Substitutions in a minibinder designed against DsrE

The target was the bacterial sulfur reduction protein DsrE, used with this sequence: MHFVISATYGPTDPTRAMLPFIFAATALQDGDKVTLMLFADSVFTAVDGVAGKLVPVGPPNKYEDVVAHANATVLVCKPCLEARGLNGGALDRRVRLGGMNDFHAAAKEADAKVINF

The starting design was a 94-residue minibinder: GRRLSPAEARRELREVDRFFERQGRLSPRFEALYRRVSRRLPREVEAKVFYRFQFTLFRLYLESPGLLESPEVLAALESIERTGDPAAFLRRFQ

Backbone model:
Amino acid sequence: MHFVISATYGPTDPTRAMLPFIFAATALQDGDKVTLMLFADSVFTAVDGVAGKLVPVGPPNKYEDVVAHANATVLVCKPCLEARGLNGGALDRRVRLGGMNDFHAAAKEADAKVINF
Amino acid sequence: GRRLSPAEARRELREVDRFFERQGRLSPRFEALYRRVSRRLPREVEAKVFYRFQFTLFRLYLESPGLLESPEVLAALESIERTGDPAAFLRRFQ
């Protein structure tokens, strides 16, 4: 199955910021394919050096499990990043820049299930 | 560049309040000063400058929470409160 996931919460809310990664990691462990799109403040989670320092209350930090996984595509909203004064050079090298068109294309795939965090 | 709308600024201030609630208590002095600066800056600077200011403070917090209460950071925040200009802060801490 292909899970197409959107995220909006940034790392200043580390518990909510991590929920999409926790779901993604669970899906990947089950053999599913994941497209994870980071919108709005969640783009900050993918800035190099940030995610590894997050301590969510309760749930585990699953960021590495997702971004390192061959069946995961992690996209960062380019206009969102630019509006926040950053560019792709600030990001973890394992994520890719993208936009709403990439999320929409993934969401339209016949086997896609869309989940918004 | 674009500045935050009043609605966007209110939303960002709510996120700031939630952040400090989740972190436990930082010193009352830091929290009060941070809130005053964060209310002023959206009117004084472009949105991207405001976001870089917030993110820079957040990165200092991730490095060590005590850095937010250091004399250097508090003095820089007091300067921003007086001037509305975060440029020196960003040059030093970014």

The site on DsrE combined helical residues, including Asp41, Phe44, Lys53 and Arg84, with loops carrying Pro11 and Thr12, Val47 through Val50, Leu54 and Gly85. All structures and binding effects described here were computed, and none was measured.

The binder met this surface with its first and third helices. On the first, Glu12 lay near the target's Asp41, Phe19 rested on its Thr12, and Arg22 reached its Thr12 and Asp13. The third helix, with side chains from Lys48 to Glu63, covered the rest of the site. Each mutant was made from the current lead, the best design up to that point, and compared with it.

Mutant 1. Tyr51Phe gave a large predicted loss. The binder's Tyr51 had packed against Phe44 and Arg84 of the target, but with phenylalanine the complex could not be modelled with confidence. Since only the hydroxyl was removed, an aromatic ring alone appeared insufficient here. No hydrogen bond to the target had been evident for that hydroxyl, so the contacts left the size of the loss unexplained.

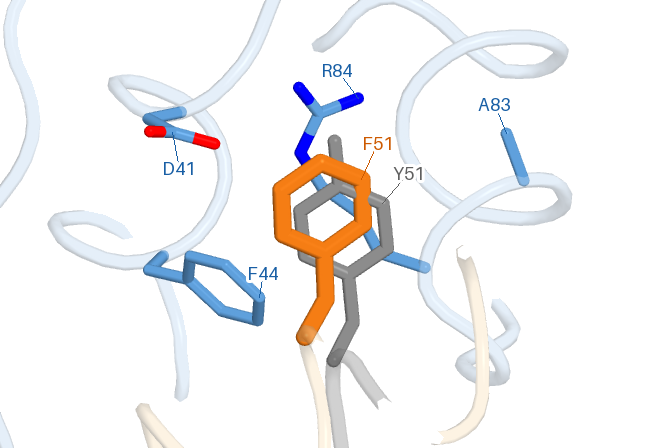
Tyr51Phe beside target Asp41, Phe44, Ala83 and Arg84, with the old side chain in gray, the new one in orange and the target's residues in blue. Only one of the repeated predictions is pictured each time, with dashes for its possible hydrogen bonds; the description keeps to bonds found in a majority of the models.

Mutant 2. Glu12Ala was predicted to diminish binding. The binder's glutamate had sat close to the target's Asp41, putting like charges together, while alanine made no lasting contact with the target. Relieving a repulsion might have been expected to help, so the contacts did not account for this result. The starting design remained the current lead.

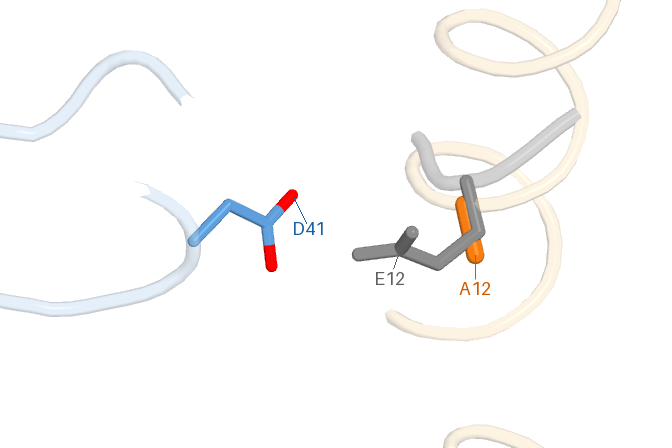
Glu12Ala with the target's Asp41.

Mutant 3. Glu12Arg was predicted to boost binding. Arginine replaced the like-charge pairing with a salt bridge to the target's Asp41, although the binder's Glu15 now lay near that same aspartate. Taken with the alanine result, this suggested that the benefit came from supplying a positive partner, since merely removing the negative charge had not helped. The mutant became the current lead, and Arg12 was carried forward.

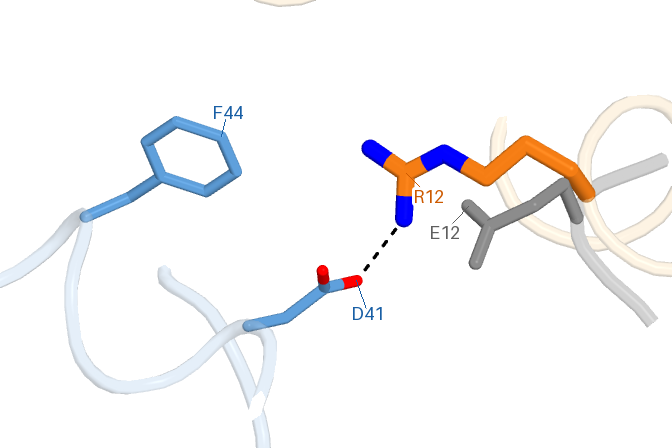
Glu12Arg near Asp41 and Phe44 of the target.

Mutant 4. For Lys48Asn, the predicted effect was strongly negative. The binder's lysine had lain against the target's Gly85, and the asparagine mutant yielded no reliable binding mode. Asparagine is shorter and uncharged, so either reach or charge may have mattered, but so modest a contact did not by itself explain the loss.

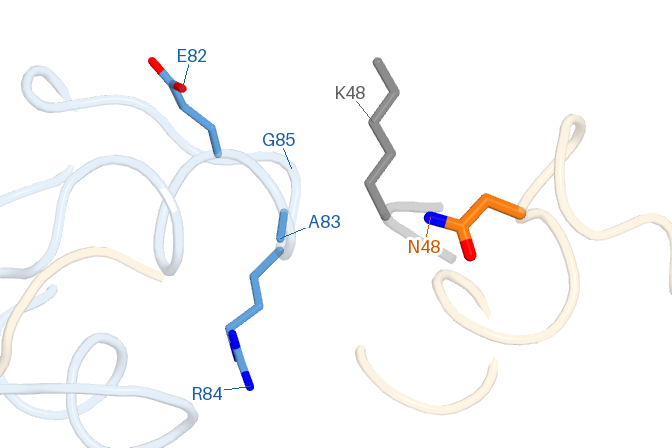
Lys48Asn laid onto the earlier design's pose, with target Glu82, Ala83, Arg84 and Gly85.

Mutant 5. With Phe55Trp, predicted binding was reduced. The binder's Phe55 had occupied a hydrophobic patch formed by the target's Phe44, Val47 and Val50. Tryptophan kept those partners and also reached Pro11, but its neighbors suffered. Binder Tyr51 left target Phe44, binder Leu62 left target Val50, and binder Arg59 lost its hydrogen bond to the backbone of target Asp48. The larger ring probably disturbed the seating of the helix.

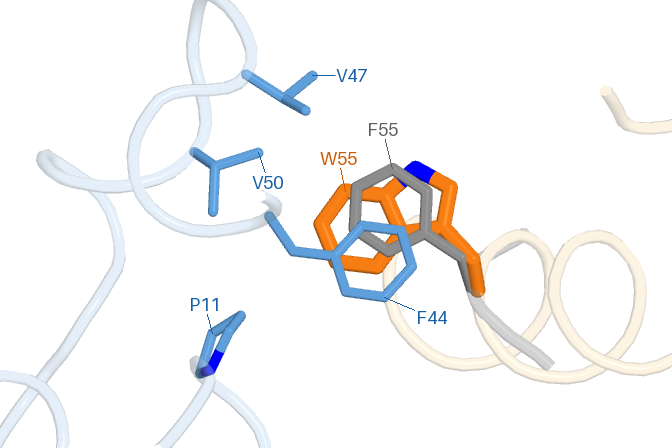
Phe55Trp among the target's Pro11, Phe44, Val47 and Val50.

Mutant 6. Arg59Leu was predicted to be tolerated, with essentially no change. The binder's arginine had donated a hydrogen bond to the backbone of the target's Asp48, whereas leucine only grazed the target's Val50. That bond therefore seemed dispensable, perhaps because an exposed backbone group can bond to water instead. With no predicted gain, the current lead kept Arg59.

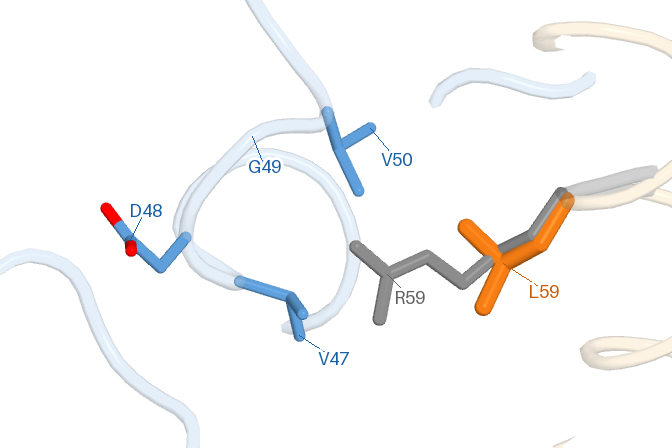
Arg59Leu beside the target's Val47, Asp48, Gly49 and Val50.

Mutant 7. Glu63Ile was predicted to be severely damaging. The binder's glutamate had formed a salt bridge with the target's Lys53, which isoleucine scarcely reached. Binder Tyr51 also lost its packing on target Phe44. A branched hydrocarbon offers nothing to a lysine's charged tip, which probably accounted for part of the loss.

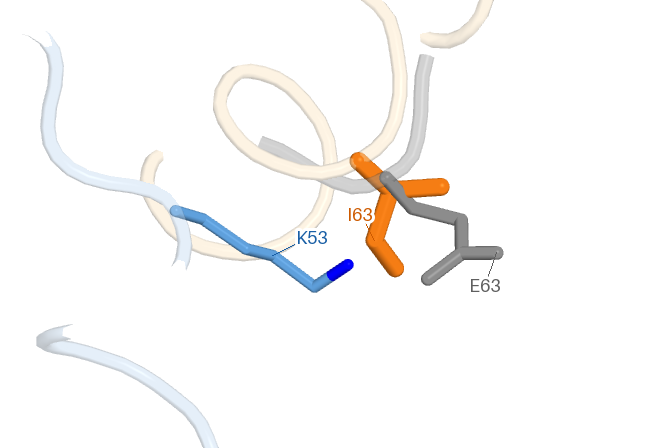
Glu63Ile opposite the target's Lys53.

Mutant 8. Glu63Gln gave a predicted loss. Glutamine has nearly the shape of glutamate but no charge, and the salt bridge to the target's Lys53 faded to a marginal contact. This comparison pointed to the negative charge itself as valuable. The penalty was smaller than with isoleucine, plausibly because a polar amide is a better neighbor for lysine.

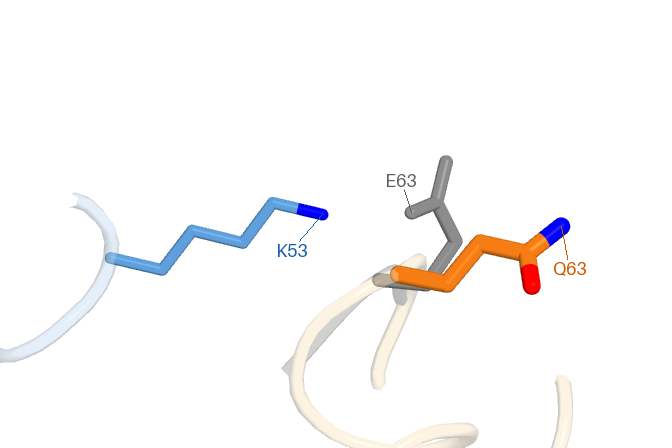
Glu63Gln with Lys53 of the target.

Mutant 9. The predicted effect of Phe58Tyr was negative. The binder's Phe58 had packed on the target's Pro11 and Thr12. Tyrosine retained that packing, reached Leu54 and formed a hydrogen bond to the Pro11 backbone. Meanwhile, binder Leu62 moved from target Val50 to Leu54, and binder Tyr51 came away from target Phe44. The added hydroxyl may have been awkward to accommodate, and a new hydrogen bond was evidently no guarantee of a better design.

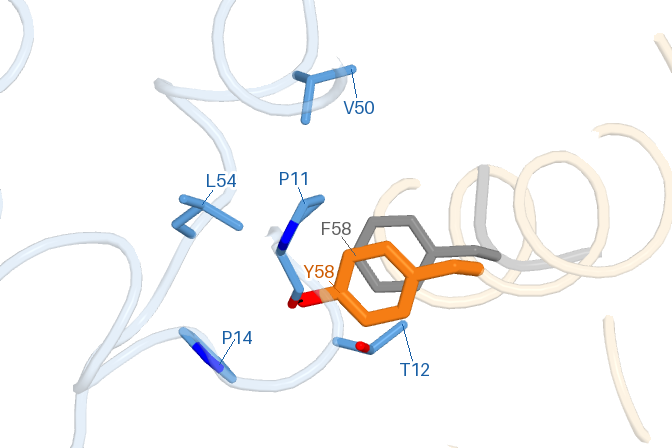
Phe58Tyr among target Pro11, Thr12, Pro14, Val50 and Leu54.

Mutant 10. Lys48Asp was predicted to diminish binding sharply. Where the binder's lysine had touched the target's Gly85, aspartate left the complex without a dependable model, just as asparagine had. An acid could be unwelcome near the target's Glu82, but that would not explain the loss with neutral asparagine. The simpler inference was that this position needed lysine's length, its positive charge or both.

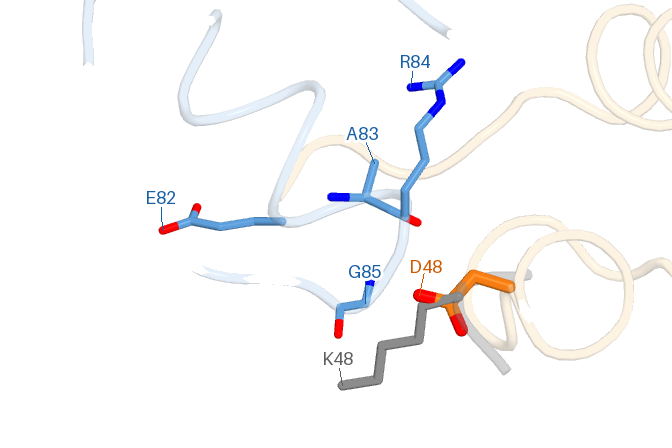
Lys48Asp superimposed on the earlier design's pose, with the target's Glu82, Ala83, Arg84 and Gly85.

Mutant 11. Arg59Tyr brought a large predicted loss. Tyrosine exchanged the hydrogen bond to the target's Asp48 backbone for packing on its Val50. At the same time, binder Leu62 lost Val50 and binder Tyr51 lost target Phe44. Because leucine had given up the same hydrogen bond without penalty, the likelier culprit was the rigid, bulky ring interfering with the surrounding fit.

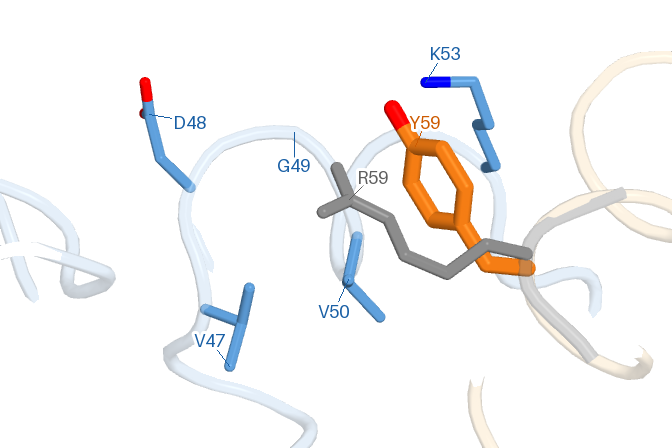
Arg59Tyr near Val47, Asp48, Gly49, Val50 and Lys53 of the target.

Mutant 12. Predicted binding was greatly reduced by Phe55Gln. The binder's phenylalanine had covered the target's Phe44, Val47 and Val50, and with glutamine no trustworthy arrangement of the complex emerged. A flexible polar amide is a poor match for such a nonpolar surface. Together with the tryptophan result, this suggested a need for a hydrophobic side chain of about phenylalanine's size.

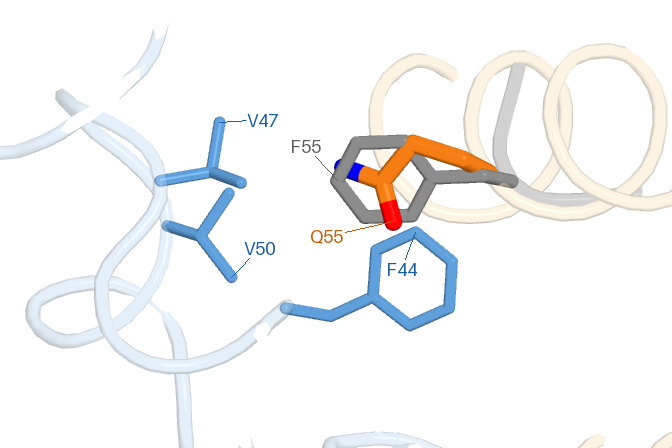
Phe55Gln facing the target's Phe44, Val47 and Val50.

Mutant 13. Tyr51Lys was predicted to be highly damaging. The binder's tyrosine had lain against the target's Phe44 and Arg84, and the lysine mutant could not be placed with any certainty. Lysine lacks a flat ring and would bring a positive charge toward Arg84. Since phenylalanine had also fared badly, the position seemed to call for both the ring and the hydroxyl.

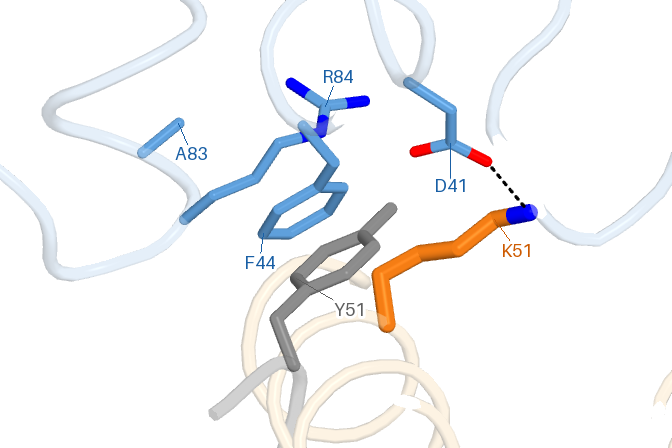
Tyr51Lys with target Asp41, Phe44, Ala83 and Arg84.

Mutant 14. Phe58Ile gave a predicted gain. The smaller isoleucine stayed on the target's Thr12 but gave up Pro11, and binder Glu15 gained a hydrogen bond to Thr12. Binder Leu62 shifted from target Val50 to Leu54, Tyr51 left target Phe44, and Arg59 lost its bond to the target's Asp48 backbone. The Leu62 and Tyr51 changes had also accompanied Phe58Tyr, so they could not by themselves decide the outcome. A compact side chain may simply have let the target's loop fit better against the binder. This mutant became the current lead, carrying Arg12 and Ile58.

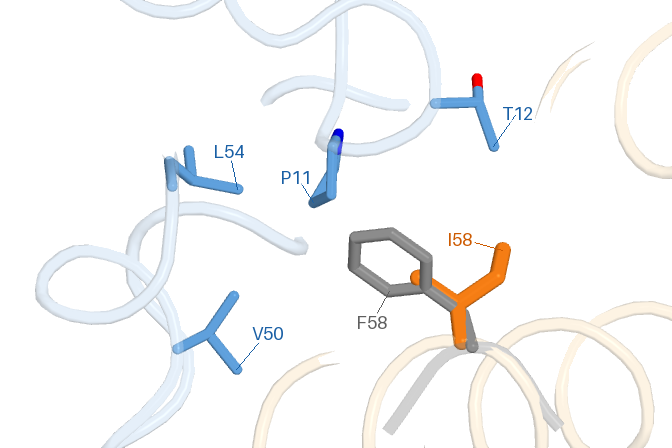
Phe58Ile beside the target's Pro11, Thr12, Val50 and Leu54.

Mutant 15. For Arg12Gly, the predicted loss was large. The salt bridge to the target's Asp41 disappeared, and glycine made no persistent contact in its place. Binder Glu15 also lost its hydrogen bond to target Thr12, while binder Arg59 regained its bond to the target's Asp48 backbone. The result supported the value of a positive partner for Asp41, although glycine's tendency to loosen helices may have contributed.

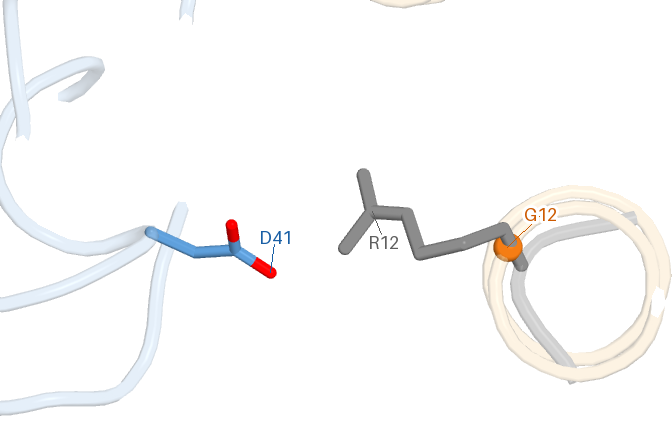
Arg12Gly with Asp41 of the target.

Mutant 16. Glu63Asp was predicted to be advantageous. In the current lead, by now containing Ile58, the binder's Glu63 made only a glancing contact with the target's Lys53. Aspartate restored the salt bridge, and binder Arg59 both bonded to the target's Asp48 backbone and packed on its Val50. Unlike isoleucine and glutamine, aspartate kept the negative charge, and its shorter chain apparently positioned that charge better in this background. Asp63 joined Arg12 and Ile58 in the current lead.

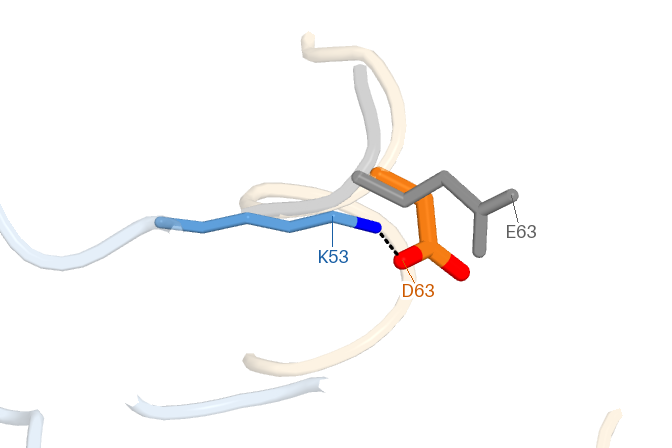
Glu63Asp opposite the target's Lys53.

Mutant 17. Leu67Ser left predicted binding essentially unchanged. This position lay on the binder's fourth helix, and neither leucine nor serine made steady contact with the target. That probably explained why a marked change in size and polarity had so little effect. The substitution was not carried forward.

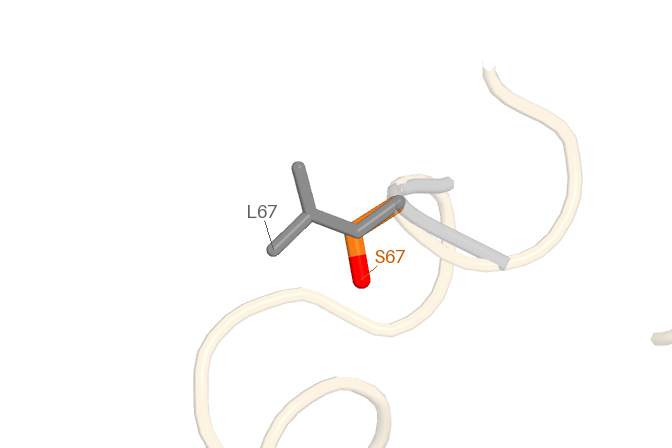
Leu67Ser, with no target residue close enough to be drawn.

Mutant 18. Arg52Trp was predicted to diminish binding. The binder's arginine had packed against the target's Gly85 and donated a hydrogen bond to its backbone. Tryptophan only brushed Arg84, Gly85 and Leu86, and binder Arg59 lost its contacts with target Asp48 and Val50. Glycine leaves the backbone accessible, which probably suited a long, flexible donor better than a broad, stiff ring. The current lead kept Arg52.

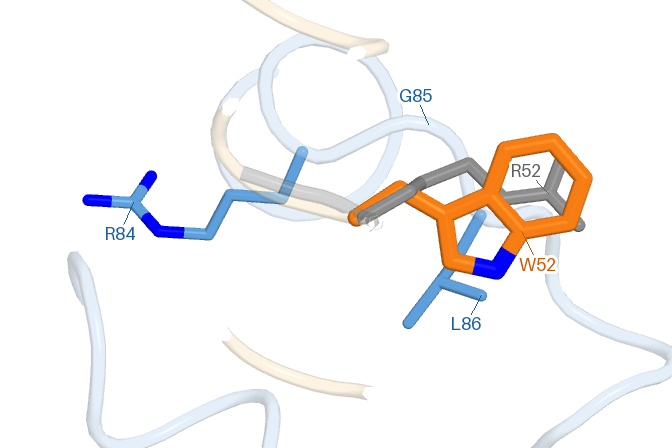
Arg52Trp beside target Arg84, Gly85 and Leu86.

Mutant 19. With Glu69Asp, predicted binding was about the same. Neither acid held a contact with the target from this position on the binder's fourth helix. The same shortening had helped at position 63, but here there was no partner on the target to benefit from it. The current lead stayed as it was.

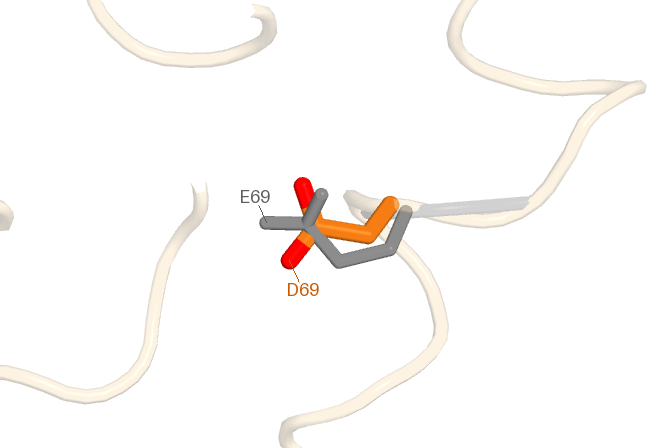
Glu69Asp, with no target residue near enough to be shown.

The best design overall was Glu12Arg/Phe58Ile/Glu63Asp, which showed a large predicted gain over the starting design and a confidently modelled interface. Its sequence was: GRRLSPAEARRRLREVDRFFERQGRLSPRFEALYRRVSRRLPREVEAKVFYRFQFTLIRLYLDSPGLLESPEVLAALESIERTGDPAAFLRRFQ

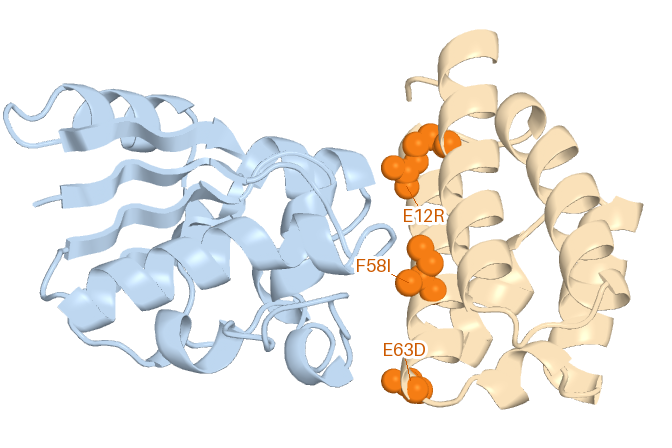
The whole final complex, with the target in pale blue, the binder in pale orange and the side chains that differ from the start as orange spheres.

At the center of the interface, the predictions favored phenylalanine at binder position 55, covering the target's Phe44, Val47 and Val50, and tyrosine at 51, against its Arg84. At 58 they favored compact, hydrophobic isoleucine beside the target's Thr12. In the final model, that threonine also met binder Glu15, Phe19 and Arg22, while binder Leu62 rested on target Lys53 and Leu54. None of those four binder positions was varied.

Around this center, the predictions favored complementary charges: arginine at binder position 12 for the target's Asp41, and an acid at 63 for its Lys53, preferably aspartate once Ile58 was present. They favored keeping binder Arg52 for the target's Gly85 backbone, and also binder Lys48, although that lysine had no steady target contact in the final model. Position 59 accepted arginine or leucine, and the substitutions tried at 67 and 69 made little difference.

The predictions argued against larger rings at binder positions 55 and 58, the aromatic replacements tried at 52 and 59, and a polar residue at 55. They also disfavored very small residues at 12, neutral ones at 63, and either replacement tried for Lys48 or Tyr51. Throughout, they favored matching charge and size to the local surface over simply adding contacts.